# Editing a minibinder against a Halorientalis NAD-binding protein

The target is an NAD-binding protein from Halorientalis, possibly a single domain of it.

Target sequence: MTLVKKGRPSLGCSGDSPTVVVVGRRAAKALAVHLDETTTVRYASSDQQLVRQATNAGLDAGCVDETDAGSLCPVTEHADAAVVVFDSNRSTLLTAQLLRVCCNVEDVFATVTEPAHVDAFEGTGIRLLDTQSWLAGIVREELALSAVDA

Starting binder sequence: PSEEERRKRRRTRMDKRSIRDYLRIKRFLKEKMREKRERGEEISEDEEEFVQDILDFIDKQIIKLSKEILELSGGEEREVVDEFLEEMRAD

Folding the sequences together gives this model.
Amino acid sequence: MTLVKKGRPSLGCSGDSPTVVVVGRRAAKALAVHLDETTTVRYASSDQQLVRQATNAGLDAGCVDETDAGSLCPVTEHADAAVVVFDSNRSTLLTAQLLRVCCNVEDVFATVTEPAHVDAFEGTGIRLLDTQSWLAGIVREELALSAVDA
Amino acid sequence: PSEEERRKRRRTRMDKRSIRDYLRIKRFLKEKMREKRERGEEISEDEEEFVQDILDFIDKQIIKLSKEILELSGGEEREVVDEFLEEMRAD
Repeated sequence: MTLVKKGRPSLGCSGDSPTVVVVGRRAAKALAVHLDETTTVRYASSDQQLVRQATNAGLDAGCVDETDAGSLCPVTEHADAAVVVFDSNRSTLLTAQLLRVCCNVEDVFATVTEPAHVDAFEGTGIRLLDTQSWLAGIVREELALSAVDA
Repeated sequence: PSEEERRKRRRTRMDKRSIRDYLRIKRFLKEKMREKRERGEEISEDEEEFVQDILDFIDKQIIKLSKEILELSGGEEREVVDEFLEEMRAD
């Protein structure tokens, strides 16, 4: 490379690294609000309005391009984990893979809704959360409790 | 070099790194699917379609980043971009 080595940018994070970074849109924001009750959370989204709403609610929030590792890595630097939640399983899994492979986030969780999509990413280092099975289990438990109360 | 020129070089360096990461992910996914076929595992139409959708999106990202590299470098990085695109098209 003929170019002089560029000066290093200062770190985007101050001394306060989040424990968990949550990446996504509206559902991710809701999750971030709940997680923030018990841990240090950063919310990251490409939707500027959602970022402003999260900031107004007291979250550490920032804008990202979820399709660009260069945008994602600074916001996830030194985080213990990331959770990716989009309406599209493609977006969820691609962003999760960028975080795991390109940003080296040790624990990356992704929510998926289709068994075939789970199969496609088995063994890729992403921890897949089958939210529909979990929700179905909760509903089933509540129905059982209601029957007993009768 | 000016501040603007340094910013462009930094962005170009980051874009090249991102393309290499996309190529790594693409290669990994294609190898995983090939291994499943060689083991005789059944691959559903939905699984195959989903993986292909991701591979196609990765290609679009590589093309987008390649275009940005050429714009920022004034064409200086043509040889590197040609290598990326050749690898993107490889089986």

Every structure and binding effect described here is predicted by computer, not measured.

## 1. R13→N

Binder R13, in the first helix, makes no lasting contact with the target. Predicted affinity after R13→N stands level with that of the working design, for now the starting sequence. The asparagine finds no partner either, which probably explains the indifference. The edit is not kept.

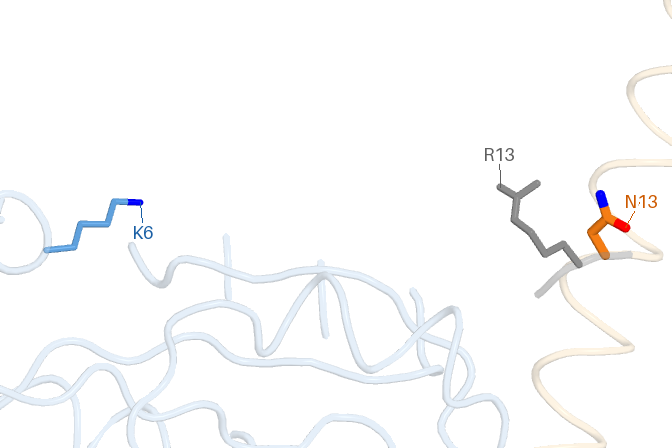
R13→N with target K6, showing the old side chain in gray, the new one in orange and the target in blue. In every panel, a dashed line is a polar contact in that particular model; a bond that most other predictions lack is treated as absent in the text.

## 2. D53→Y

Binder D53, in the second helix, forms a salt bridge with target R90. D53→Y gives a worse binder in the prediction. The mutant cannot be placed reliably on the target. Tyrosine is neutral and much larger than aspartate, so the lost charge pair, the added bulk or both may be responsible. D53 stays.

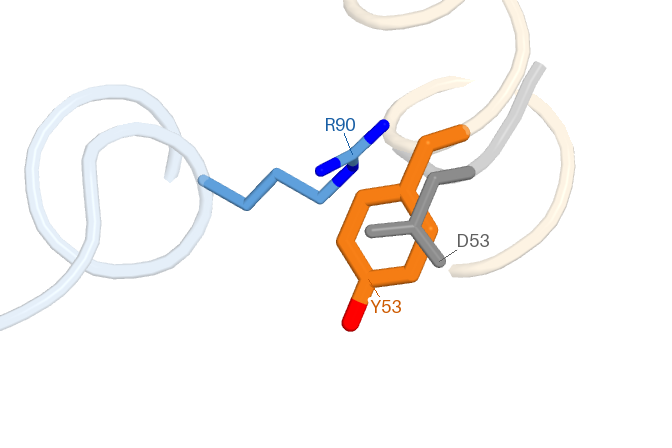
D53→Y beside target R90.

## 3. S18→L + I54→L + I58→A

In the binder's first helix, S18 grazes target D68. In the second, I54 rests against target F121 and I58 brushes target L94. For this triple mutant, interaction with the target is predicted to be disfavoured.

Its position on the target is uncertain. Leucine may be a poor neighbour for an acidic residue, and the other edits reshape a hydrophobic face, but none can be singled out. All three are dropped.

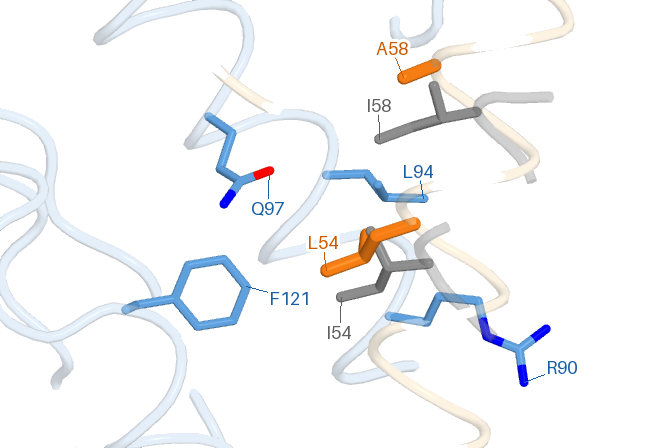
I54→L and I58→A with target R90, L94, Q97 and F121.

## 4. D46→I

Binder D46, in the second helix, only just reaches target A116. D46→I leaves the modelled hold on the target about as it was. Isoleucine settles against A116, while binder I54 trades target F121 for L93. A nonpolar side chain seems acceptable here, but the extra contact brings no clear benefit and the edit is set aside.

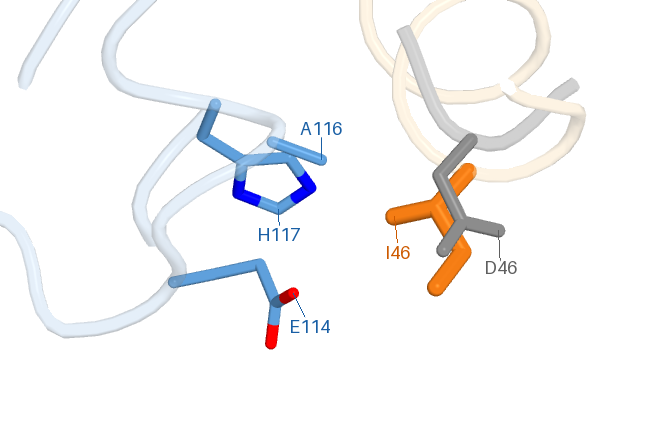
D46→I with target E114, A116 and H117.

## 5. F57→R

Binder F57, in the second helix, lies against target R90 and L94. Once F57→R is introduced, the binder is expected to bind more weakly. No dependable arrangement of the complex emerges. Arginine plausibly fails twice, by removing a hydrophobic partner for L94 and by bringing positive charge near R90. F57 is retained.

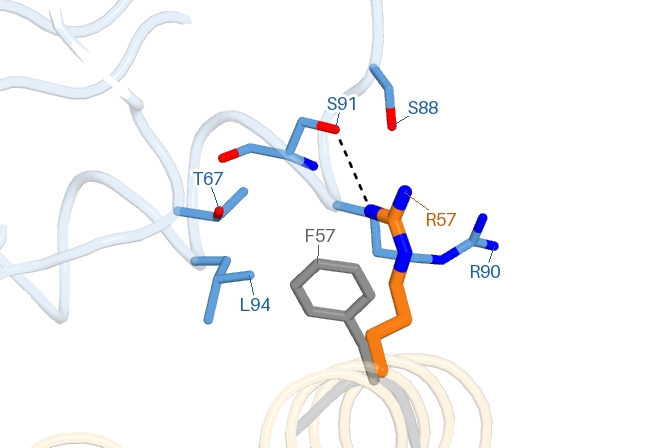
F57→R with target T67, S88, R90, S91 and L94.

## 6. Q61→M

Binder Q61, further along the second helix, has no consistent partner on the target. Computed affinity after Q61→M stands below that of the working design. The mutant's placement is unreliable, and because glutamine has no steady contact to lose, the contacts do not explain the decline. Q61 stays.

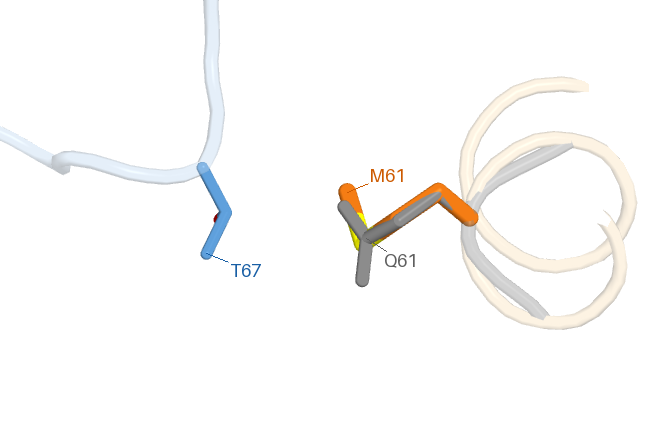
Q61→M near target T67, with the mutant laid onto the working design's pose.

## 7. K32→I

Binder K32, in the first helix, skims target A120 and the loop residues E122, G123 and T124. K32→I yields a far better predicted binder.

Isoleucine sits against G123 and T124. Elsewhere, binder K36 meets target E122, binder E41 comes near that same acidic residue, and binder I54 exchanges target F121 for R90. Glycine leaves the loop backbone accessible and threonine offers a methyl group, so a compact hydrophobic side chain probably fits better than a flexible, charged one. This mutant becomes the working design.

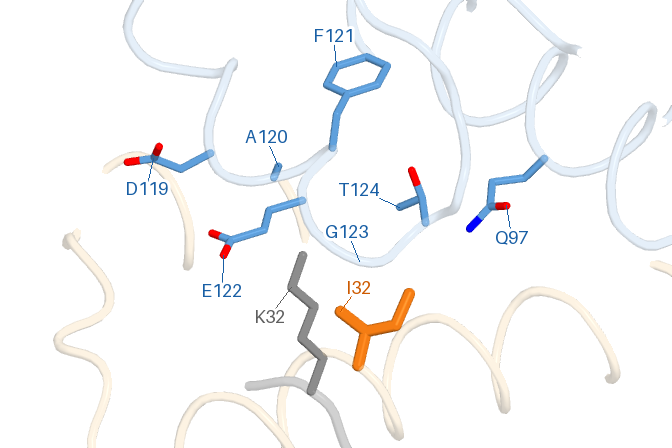
K32→I with target Q97 and the stretch from D119 to T124.

## 8. I32→T

Binder I32 now covers target G123 and T124. With I32→T, the modelled interaction is disfavoured. Threonine keeps G123 but loses T124. It branches like isoleucine but is smaller and polar, which suggests that branching alone is insufficient and that the loop needs nonpolar bulk. I32 remains.

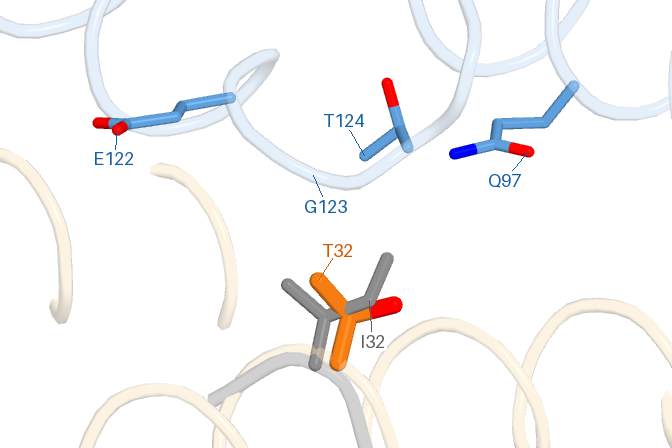
I32→T with target Q97, E122, G123 and T124.

## 9. R24→L

Binder R24, in the first helix, hydrogen-bonds to the backbone of target V101. R24→L leaves the predicted hold essentially unchanged. Leucine leans on V101, so a hydrophobic contact may be making up for the lost hydrogen bond. The working design keeps R24.

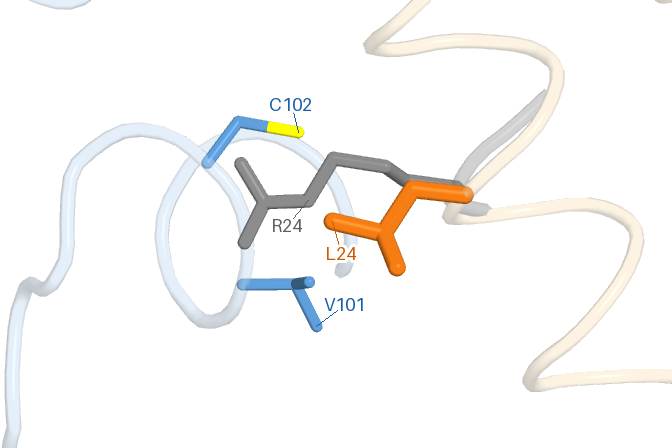
R24→L with target V101 and C102.

## 10. I54→V

In the working design, binder I54 contacts target R90 and L93. Once I54→V is introduced, the binder becomes a tighter one in the prediction.

Valine, one carbon smaller, retains only R90, so added contact does not explain the gain. Trimming the side chain may let the helix sit more comfortably. V54 is carried forward alongside I32.

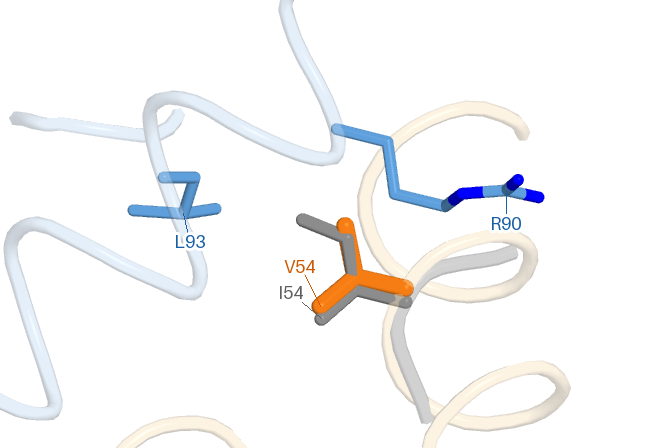
I54→V with target R90 and L93.

## 11. I32→A + E47→L + F50→G

Binder I32 covers target G123 and T124. In the second helix, E47 touches target A120 and the like-charged D119, and F50 nestles among target N89, R90, L93, H117 and A120. Predicted affinity after these edits stands far below that of the working design.

A32 scarcely reaches G123, L47 keeps only A120, and G50 merely grazes L93. Binder K36 also loses a hydrogen bond to the backbone of target D119, and binder V54 leaves target R90. Stripping two hydrophobic side chains, with a glycine that can destabilize the helix, probably outweighs any relief of charge repulsion. The individual effects cannot be separated, and none of the edits is kept.

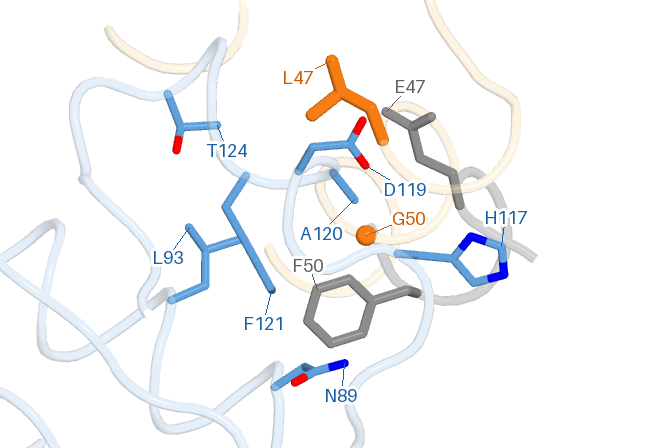
F50→G and E47→L with target N89, L93, H117, D119, A120, F121 and T124.

## 12. F50→W

Binder F50 occupies the hollow lined by target N89, R90, L93, H117 and A120. F50→W makes a far worse binder, as modelled.

Tryptophan hydrogen-bonds to the backbone of N89 and reaches target T92, F121 and L128, but gives up R90 and A120. The larger ring may force an awkward fit, although the contacts do not show this directly. New contacts need not mean a better design, and the edit is discarded.

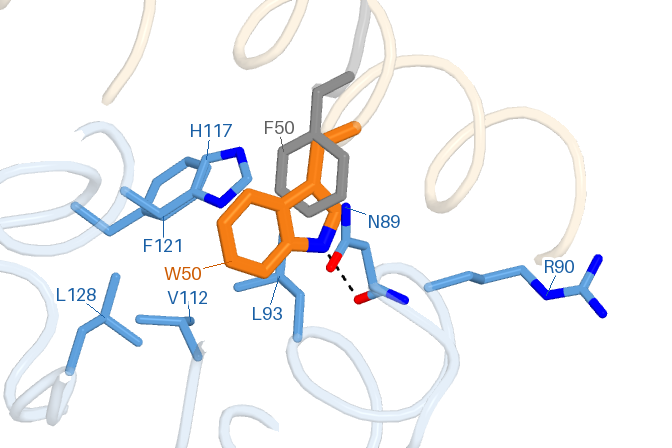
F50→W with target N89, R90, L93, V112, H117, F121 and L128.

## 13. E41→I

Binder E41, in the loop between the helices, sits near the like-charged target E122. Under the E41→I edit, interaction is expected to be largely unaffected. Isoleucine removes the charge but makes no steady contact. Any repulsion is probably mild, perhaps because water screens it. E41 stays.

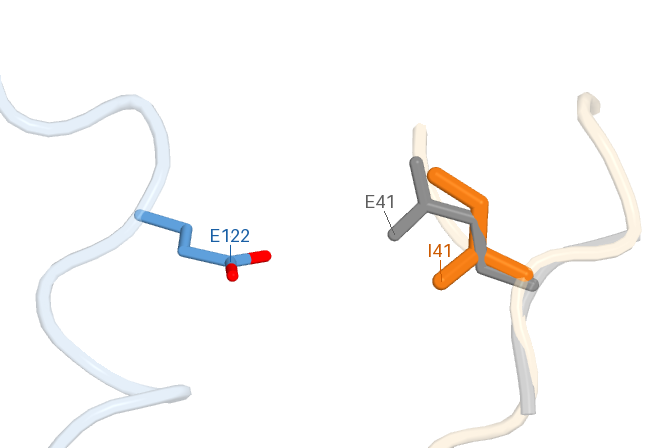
E41→I near target E122.

## 14. Y22→L + I25→T + F57→L

Binder Y22, in the first helix, hydrogen-bonds to the backbone of target T67 and touches target L94. Nearby, binder I25 contacts target Q97, L98, V101 and C102, while binder F57 lies on target R90 and L94. Together, the edits leave the computed hold much as it was.

L22 shifts to L98, T25 keeps Q97 and L98, and L57 preserves both partners of the phenylalanine. Binder L29, F50 and V54 gain target Q97, F121 and L93, respectively, which may offset the losses. Unlike arginine, leucine seems able to do the hydrophobic job at position 57, at least in this combination. The edits are not adopted.

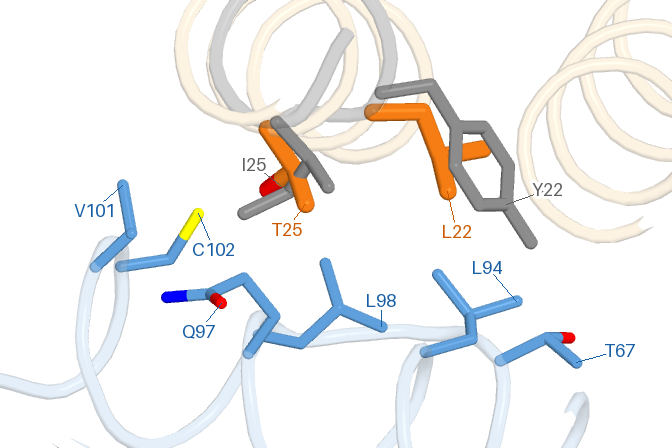
I25→T and Y22→L with target T67, L94, Q97, L98, V101 and C102.

## 15. D53→W

Binder D53 still forms its salt bridge with target R90. Once D53→W is introduced, the binder is predicted to become far weaker. Tryptophan lies against R90 but cannot pair with its charge. Both aromatics tried here fare badly, suggesting a preference for a small acidic side chain, though size and charge are not tested separately. D53 is retained.

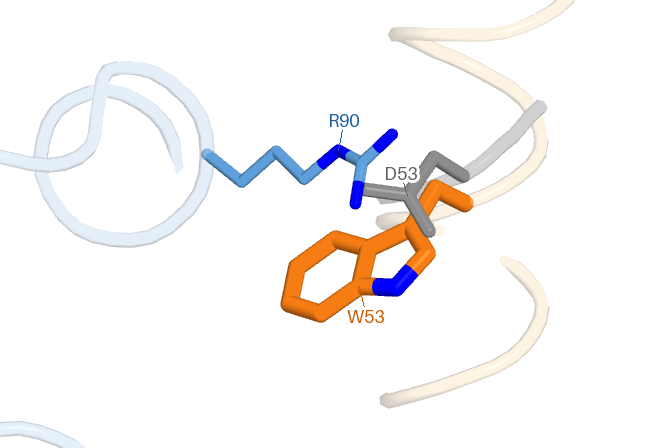
D53→W beside target R90.

## 16. I25→V + D46→A + F50→I

Binder I25 touches target Q97, L98, V101 and C102. Binder D46 now rests on target A116, and binder F50 sits among target N89, R90, L93, H117 and A120. Modelled affinity after the three edits stands above that of the working design.

V25 keeps all but C102, A46 stays on A116, and I50 retains N89, H117 and A120. Binder L29, D53 and V54 gain close contact with target Q97, R90 and L93, respectively, while binder Y22 leaves target L94. Smaller nonpolar side chains may let both helices settle more evenly, but no single edit can take the credit. All three enter the working design.

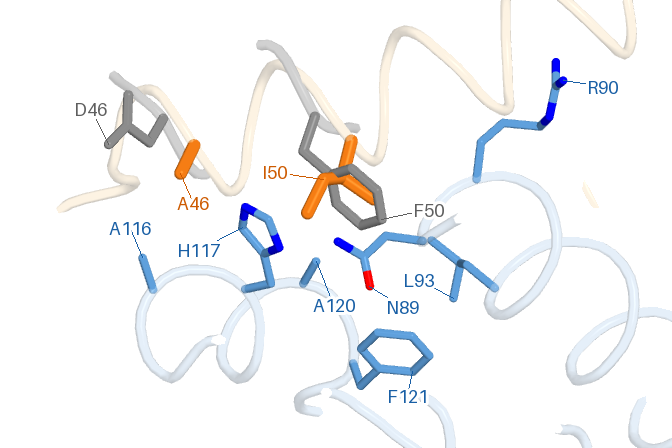
F50→I and D46→A with target N89, R90, L93, A116, H117, A120 and F121.

## 17. E47→D + V51→A + V54→Y

In the binder's second helix, E47 contacts target D119 and A120, V51 lightly brushes target L93 and A120, and V54 lies against target R90, L93 and L94. The combination gives a far worse predicted binder.

D47 moves to target V118, and A51 hardly reaches target F121. Y54 loses R90 and extends to target Q97 and F121, while binder F28 and L29 both lose Q97 and binder K36 loses target E122. The tyrosine may be crowding out the first helix, though the other edits could contribute. None is kept.

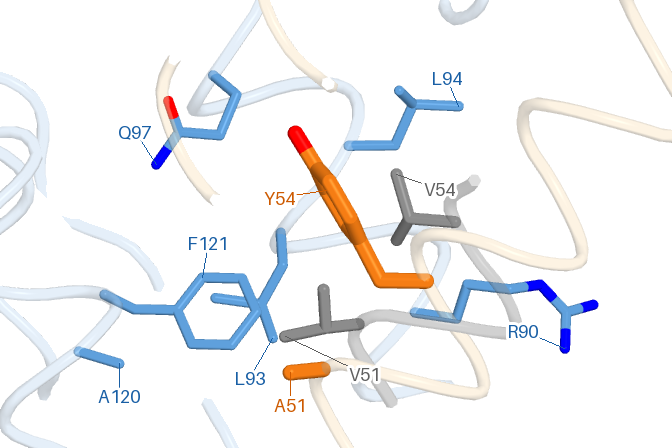
V54→Y and V51→A with target R90, L93, L94, Q97, A120 and F121.

## What this target wants

The best design is mutant 16, carrying I25→V + K32→I + D46→A + F50→I + I54→V. It is predicted to bind far better than the start, and its interface is modelled with confidence.

Final binder sequence: PSEEERRKRRRTRMDKRSIRDYLRVKRFLKEIMREKRERGEEISEAEEEIVQDVLDFIDKQIIKLSKEILELSGGEEREVVDEFLEEMRAD

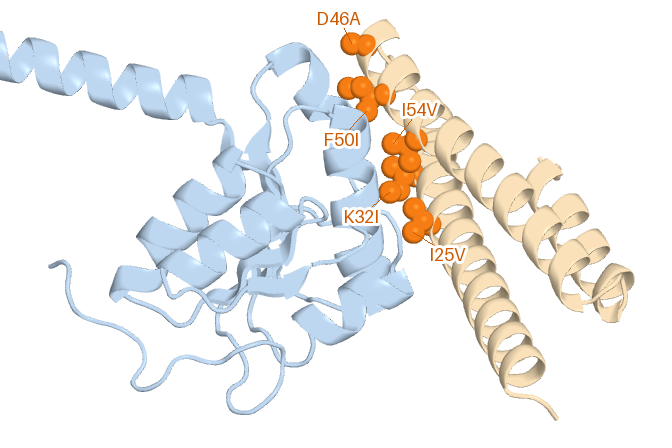
The final complex, with the target in pale blue, the binder in pale orange and side chains that differ from the start as orange spheres.

On the binder's first helix, the predictions favour isoleucine at position 32, against target G123 and T124, over lysine or threonine. Binder V25, F28 and L29 provide a hydrophobic face for the target helix bearing Q97, L98 and V101. Hydrogen bonds flank it, from binder S18 to target D68 and from binder Y22 and K36 to the backbone of target T67 and D119, though their value is not tested in isolation.

On the second helix, the predictions favour nonpolar side chains of modest size. Isoleucine or phenylalanine at binder position 50 serves target N89, H117 and A120, and valine at 54 serves target R90, L93 and L94. Position 57 suits a hydrophobic residue against R90 and L94. Aspartate is the best of the residues tried at 53, although the final model shows it resting against R90 rather than clearly forming the earlier salt bridge.

The predictions disfavour tryptophan at binder position 50, large aromatics at 53, arginine at 57 and, for unclear reasons, methionine at 61. Glycine at 50 and tyrosine at 54 are suspect, but appear only in combined edits. Single edits at 13, 24, 41 and 46 make little difference. Overall, the predictions favour side chains sized to their sites over those that simply reach more of the target.